Student: A phenylalanine beside a tyrosine stands out in one helix of this target, a winged helix-turn-helix transcriptional regulator from a Chloroflexota bacterium.

The target is: MLSRTRRRRHIHSLIELQDYFRTLSDAARLDILELLAISSQDLTISDMARRLNMSQPLCSWHLRRLVKLGIVRMRRVGREARCSLNRARLQEFEQRFSNLLALH

The starting minibinder is: MEALLRILGPAMAFMILLAYKLNRERDPDGSPSDEELFRRAVAAVARIKGLDPDAVYEKVRRQ

Structure prediction before any mutation:
Amino acid sequence: MLSRTRRRRHIHSLIELQDYFRTLSDAARLDILELLAISSQDLTISDMARRLNMSQPLCSWHLRRLVKLGIVRMRRVGREARCSLNRARLQEFEQRFSNLLALH
Amino acid sequence: MEALLRILGPAMAFMILLAYKLNRERDPDGSPSDEELFRRAVAAVARIKGLDPDAVYEKVRRQ
């Protein structure tokens, strides 16, 4: 669970909203997010790289950008990093965009 | 792509699909820029809602 301070800092700036939009405007990162969205369990970086036909360093680089915005969680289990979608964070961004665009 | 869109709300789903479409049309020289793509996406949403795109973008920009 993200801290209240981290969440407020990430949501309340236009720079963060633009960064969120830019980060999701990349086909490889959308493929990563879709894979996590359809998966019933968290996935390792090597699992995702293999399934997406992507080098592991490239996949890791994309995942770091997603983790920076908090839309992917990364957890260490032993020697492995396992990734999952942060659905609550995505909903927070949806609420922010909806408010700014007067969509409610 | 379908699973992700079901998790997202309608505002972000539309914004992401539009950004994805516009990014695939990007020229090799990097035009349009990331900021221009964002502006076009906001404008498109504003038009669908019957709002003035420039007024909506200025509101977003001032945040």

Tutor: Every structure and effect here comes from comparing computed models, with nothing measured. The starting binder has no reliable placement on the target.

Student: Will I16P, in binder helix 2, let it engage more strongly?

Tutor: No, less strongly, by prediction. Proline may disrupt the helix, but neither version docks convincingly, so contacts offer no explanation.

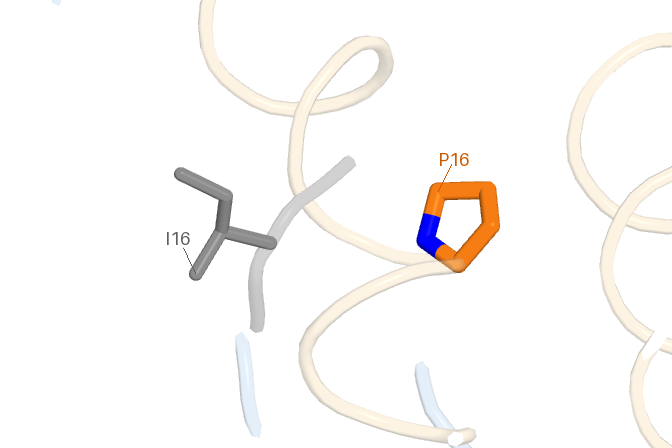
I16P, with old side chain gray and new orange; target residues, blue elsewhere, are too distant to draw. Dashes in these pictures mark polar contacts in a single prediction; the text counts only contacts that most of the models share.

Student: After M1H, does binding go down?

Tutor: Yes, predicted binding falls. Histidine makes the binder's first residue more polar, but placement stays uncertain and the cause unclear.

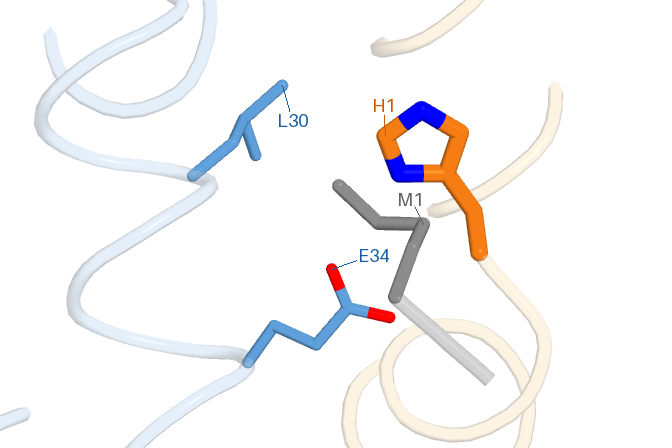
M1H with target Leu30 and Glu34.

Student: Would you expect K49M to help?

Tutor: No, modelled engagement seems unaffected. Removing this charge from helix 3 leaves the binder unplaced, so we keep the starting design.

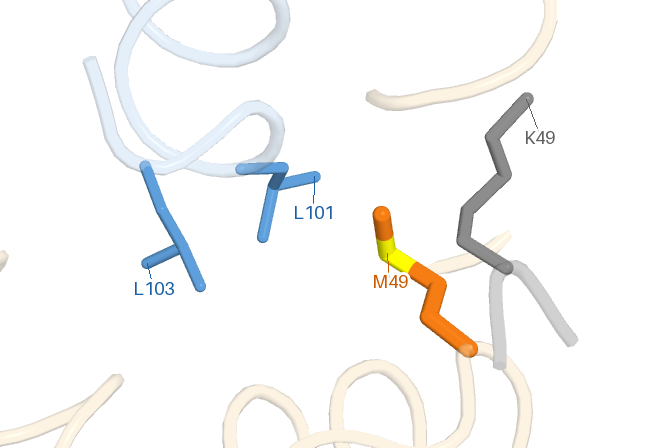
K49M with target Leu101 and Leu103.

Student: Any benefit from I16E, F38Y and V60T together?

Tutor: None, they are a predicted liability. Each makes a hydrophobic position more polar, though without a trustworthy pose I cannot single one out.

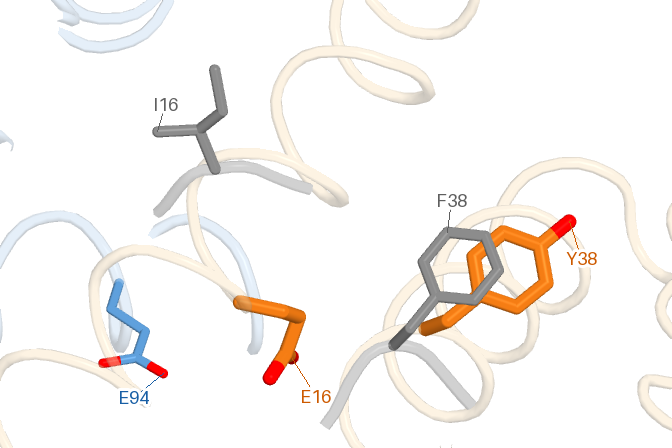
I16E and F38Y with target Glu94.

Student: Will Y20R strengthen engagement?

Tutor: Yes, in the prediction. The previously unplaced binder settles, with its Arg20, in helix 2, against target Leu30. Arginine's long stem can cover a leucine, and its charge plausibly suits the target's nearby Asp31 and Glu34. This mutant becomes the best design so far.

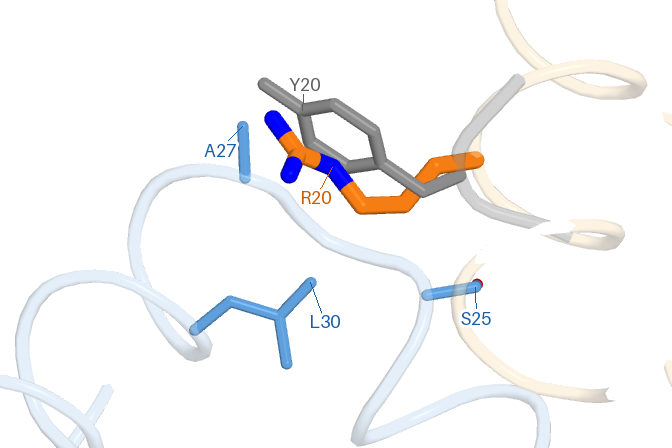
Y20R with target Ser25, Ala27 and Leu30.

Student: Does binding drop after L4W, A41E and Q63D?

Tutor: Yes, predicted binding drops sharply. Binder Leu4 rests on target Leu33 and forms a backbone hydrogen bond with Glu34. Binder Ala41 meets target Phe21, and binder Gln63 has a backbone hydrogen bond with target His10. The mutant loses its defined pose, perhaps because tryptophan crowds or glutamate puts charge against an aromatic ring.

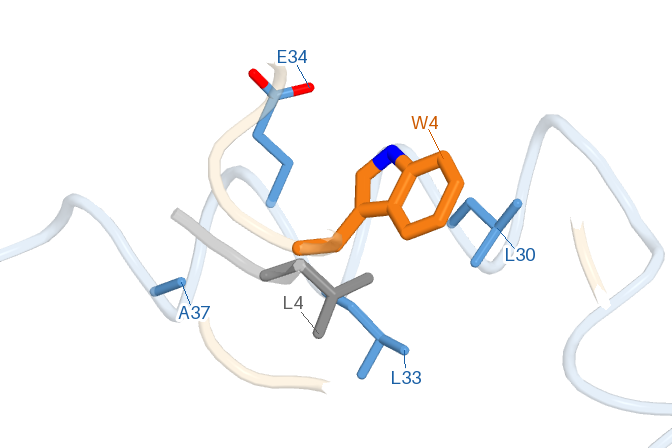
L4W with target Leu30, Leu33, Glu34 and Ala37.

Student: Should V45T help?

Tutor: No, predicted engagement is about level. Valine and the similarly shaped threonine both reach target Leu101 from helix 3, so a hydroxyl seems tolerable here. Valine stays for now.

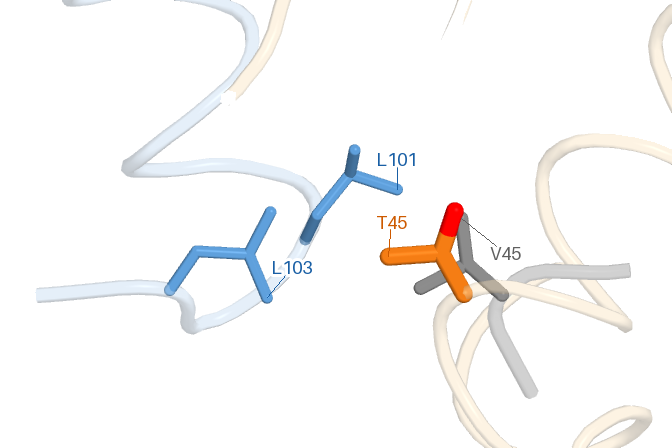
V45T with target Leu101 and Leu103.

Student: Any gain from L4A, L8P and I16L?

Tutor: None, the model predicts a loss. Binder Leu4, Leu8 and Ile16 cover target Leu33, Leu90, and Leu24 with Leu30, respectively. Afterwards the docking is uncertain. Reduced hydrophobic cover or a proline in helix 1 could be responsible.

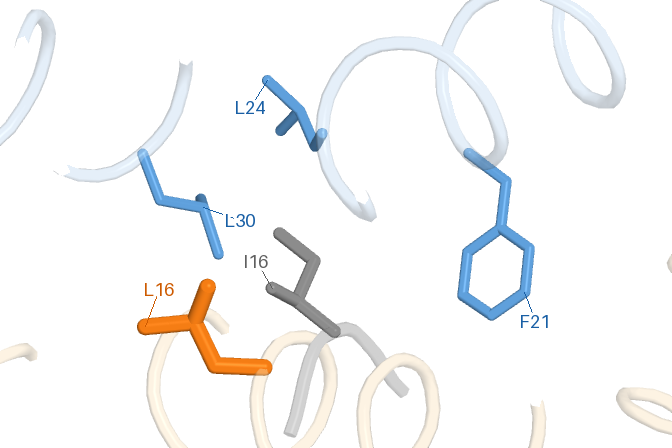
I16L with target Phe21, Leu24 and Leu30.

Student: Will F38T make the binder hold more tightly?

Tutor: No, far less tightly, as modelled. Binder Phe38, in helix 3, lies against target Gln18 and Phe97, while the threonine mutant finds no dependable position. A small polar side chain probably cannot replace that broad hydrophobic ring.

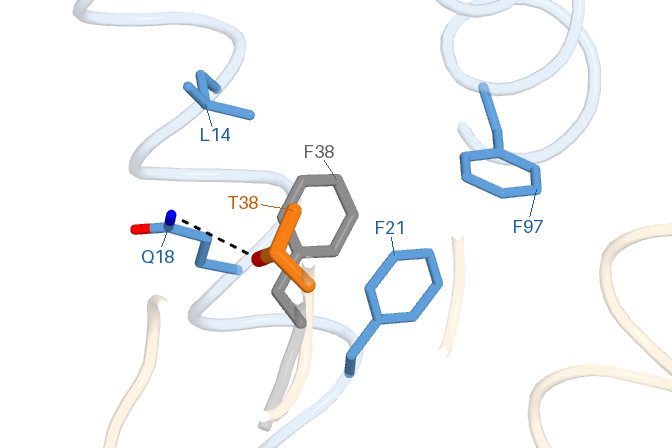
F38T with target Leu14, Gln18, Phe21 and Phe97.

Student: After L4V, E35P and V42I, does binding decline?

Tutor: Yes, computed binding declines. Binder Leu4 touches target Leu33, binder Glu35 touches target Gln18, and binder Val42 touches target Leu101. None of this is reliably modelled afterwards. Valine's shorter reach or proline's rigidity may matter, but the edits are not separated.

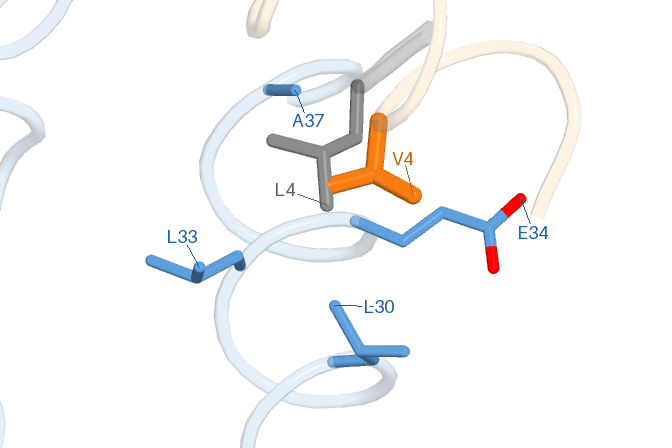
L4V with target Leu30, Leu33, Glu34 and Ala37.

Student: Would you expect P10L, R20K and R61E to help?

Tutor: No, they should hinder engagement greatly. Binder Pro10 and Arg61 only graze target Glu94 and Leu14, while binder Arg20 leans on target Leu30. The pose becomes unreliable although lysine keeps the charge at position 20. Arginine's shape may count, or the other edits may do the damage.

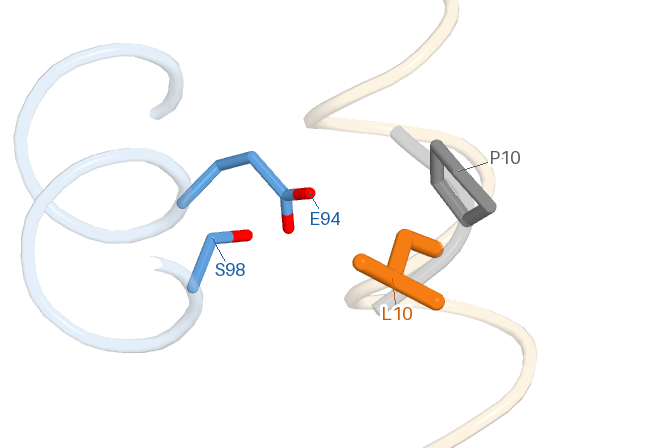
P10L with target Glu94 and Ser98.

Student: Any benefit from A3E, M12R and R20N?

Tutor: None, they are a large predicted liability. Binder Ala3 contacts target Glu34 and Ala37, binder Met12 nestles among target Tyr20, Glu94 and Phe97, and Arg20 covers target Leu30. The mutant has no clear placement. Plausibly, glutamate is repelled by Glu34, arginine suits the aromatic patch poorly, or asparagine is too short.

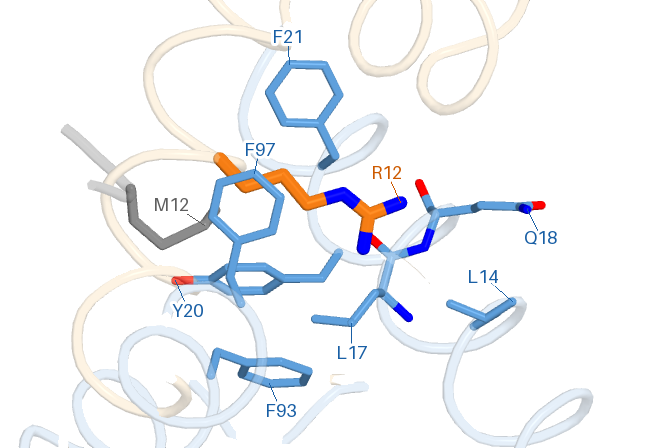
M12R with target residues including Tyr20, Phe21, Phe93 and Phe97.

Student: Will A11G, N23A and K59R let it engage more strongly?

Tutor: Yes, far more strongly, by prediction. In binder helix 2, Ala11 contacts target Phe97 and forms a backbone hydrogen bond with Glu94, whereas Gly11 merely brushes Glu94. Binder Asn23's hydrogen bond to the target Ser25 backbone gives way to Ala23 sitting against Ser25 and Asp26. Position 59 loses its faint contact with the target's tail.

Elsewhere, binder Met15 replaces Met12 on target Tyr20, and binder Ile7 shifts its packing from target Arg87 to Ile38. Smaller side chains may let helix 2 reseat, though no edit earns the credit alone. All three carry forward.

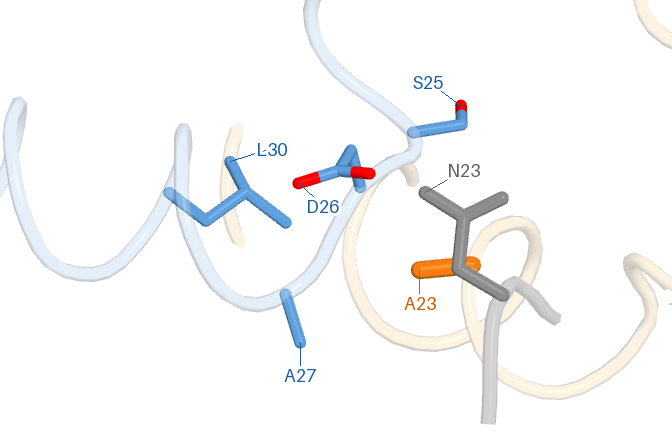
N23A with target Ser25, Asp26, Ala27 and Leu30.

Student: After V45T, L51Q and V60I, does binding go down?

Tutor: No, predicted binding goes up instead. Binder Thr45 keeps valine's contacts with target Phe97 and Leu101, and loop residue Gln51 now skims Leu101. In helix 4, Ile60 retains the contact with target Leu100 and the backbone hydrogen bond with His10, and adds Leu14. Its extra carbon may fill that hydrophobic space, though the edit is not isolated. Binder Leu18 also gains target Phe97, and binder Ser31 hydrogen-bonds to target Arg22. This is now the best design so far.

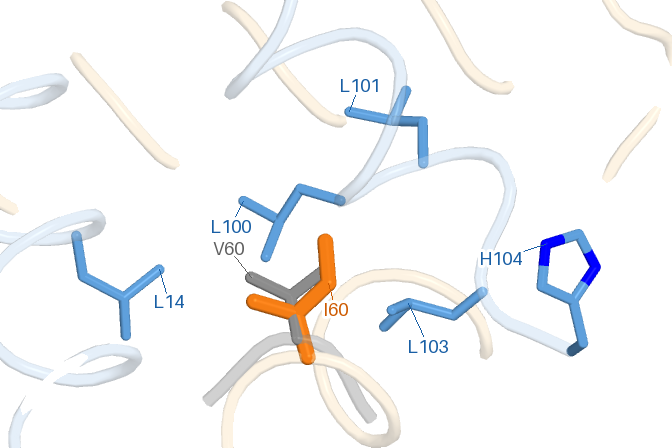
V60I with target residues including Leu14, Leu100 and Leu101.

Student: Should R20F, A23R and D34P help engagement?

Tutor: No, they should hinder it severely. Binder Arg20 by now forms salt bridges with target Asp31 and Glu34, and binder Asp34 forms one with target Arg22, despite the like charge of nearby Asp19. Phenylalanine and proline cannot make these, and arginine may crowd Ala23's spot by target Ser25 and Asp26. No credible pose remains.

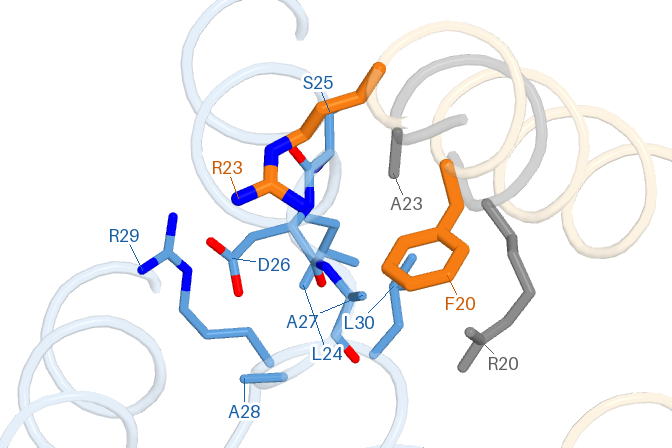
R20F and A23R with target residues including Ser25, Asp26 and Leu30.

Student: Any benefit from T45V, I60S and Q63V?

Tutor: None, the predicted loss is large. Binder Thr45 meets target Phe97 and Leu101, Ile60 covers target Leu14 and Leu100, and Gln63 contacts target Arg7 and His10. The mutant's placement is uncertain. Valine served at position 45 before, so I suspect the small polar serine or the changed last residue.

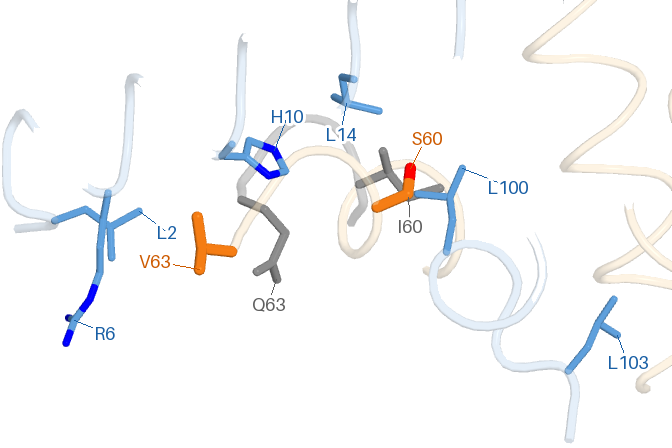
I60S and Q63V with target residues including His10, Leu14 and Leu100.

Student: Will F38Y strengthen engagement?

Tutor: No, it is predicted to weaken it greatly. Binder Phe38 sits among target Leu14, Leu17, Gln18, Phe21, Phe97 and Leu100, and adding just a hydroxyl leaves the binder without a secure pose. Taken with F38T, this suggests a pocket that wants a large, wholly nonpolar side chain.

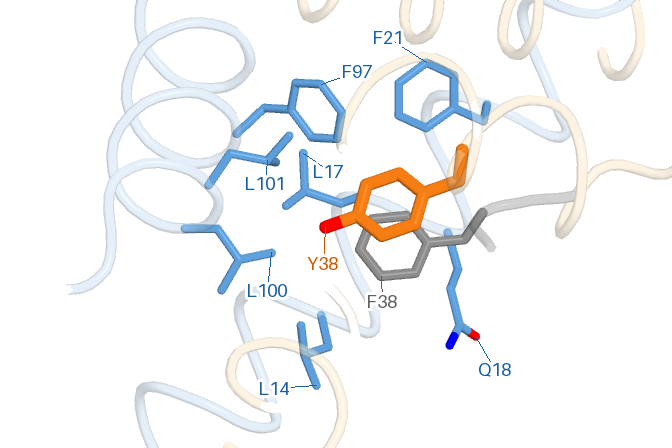
F38Y with target residues including Leu14, Leu17, Phe21 and Phe97.

Student: Which design is best overall?

Tutor: The one carrying A11G, Y20R, N23A, V45T, L51Q, K59R and V60I. It ranks far above the start and has a confidently predicted interface.

Its sequence is: MEALLRILGPGMAFMILLARKLARERDPDGSPSDEELFRRAVAATARIKGQDPDAVYERIRRQ

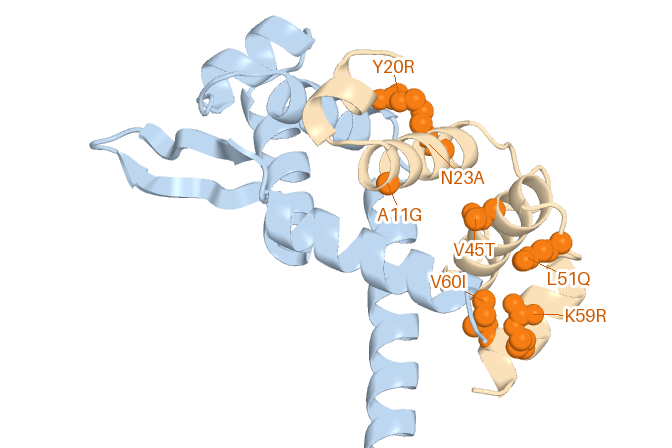
The final complex, target pale blue and binder pale orange, with side chains that differ from the start as orange spheres.

Student: So what does this target want?

Tutor: The predictions favor hydrophobic cover over target Phe21, Phe97 and the neighboring leucines, supplied by binder Phe38, Met15, Leu18 and Ile60. Binder Leu4, Ile7, Leu8 and Ile16 cover the target helix running from Leu33 to Ile38. At the edges, binder Arg20 pairs with target Asp31 and Glu34, and binder Asp34 with target Arg22. Small residues seem to suit binder positions 11 and 23, while 45 accepts valine or threonine.

Single edits give the clearest support to arginine at 20 and phenylalanine at 38, where a smaller or hydroxyl-bearing side chain is best avoided. More tentatively, the predictions disfavor new helix prolines, charges facing the aromatic patch, and losing those salt bridges.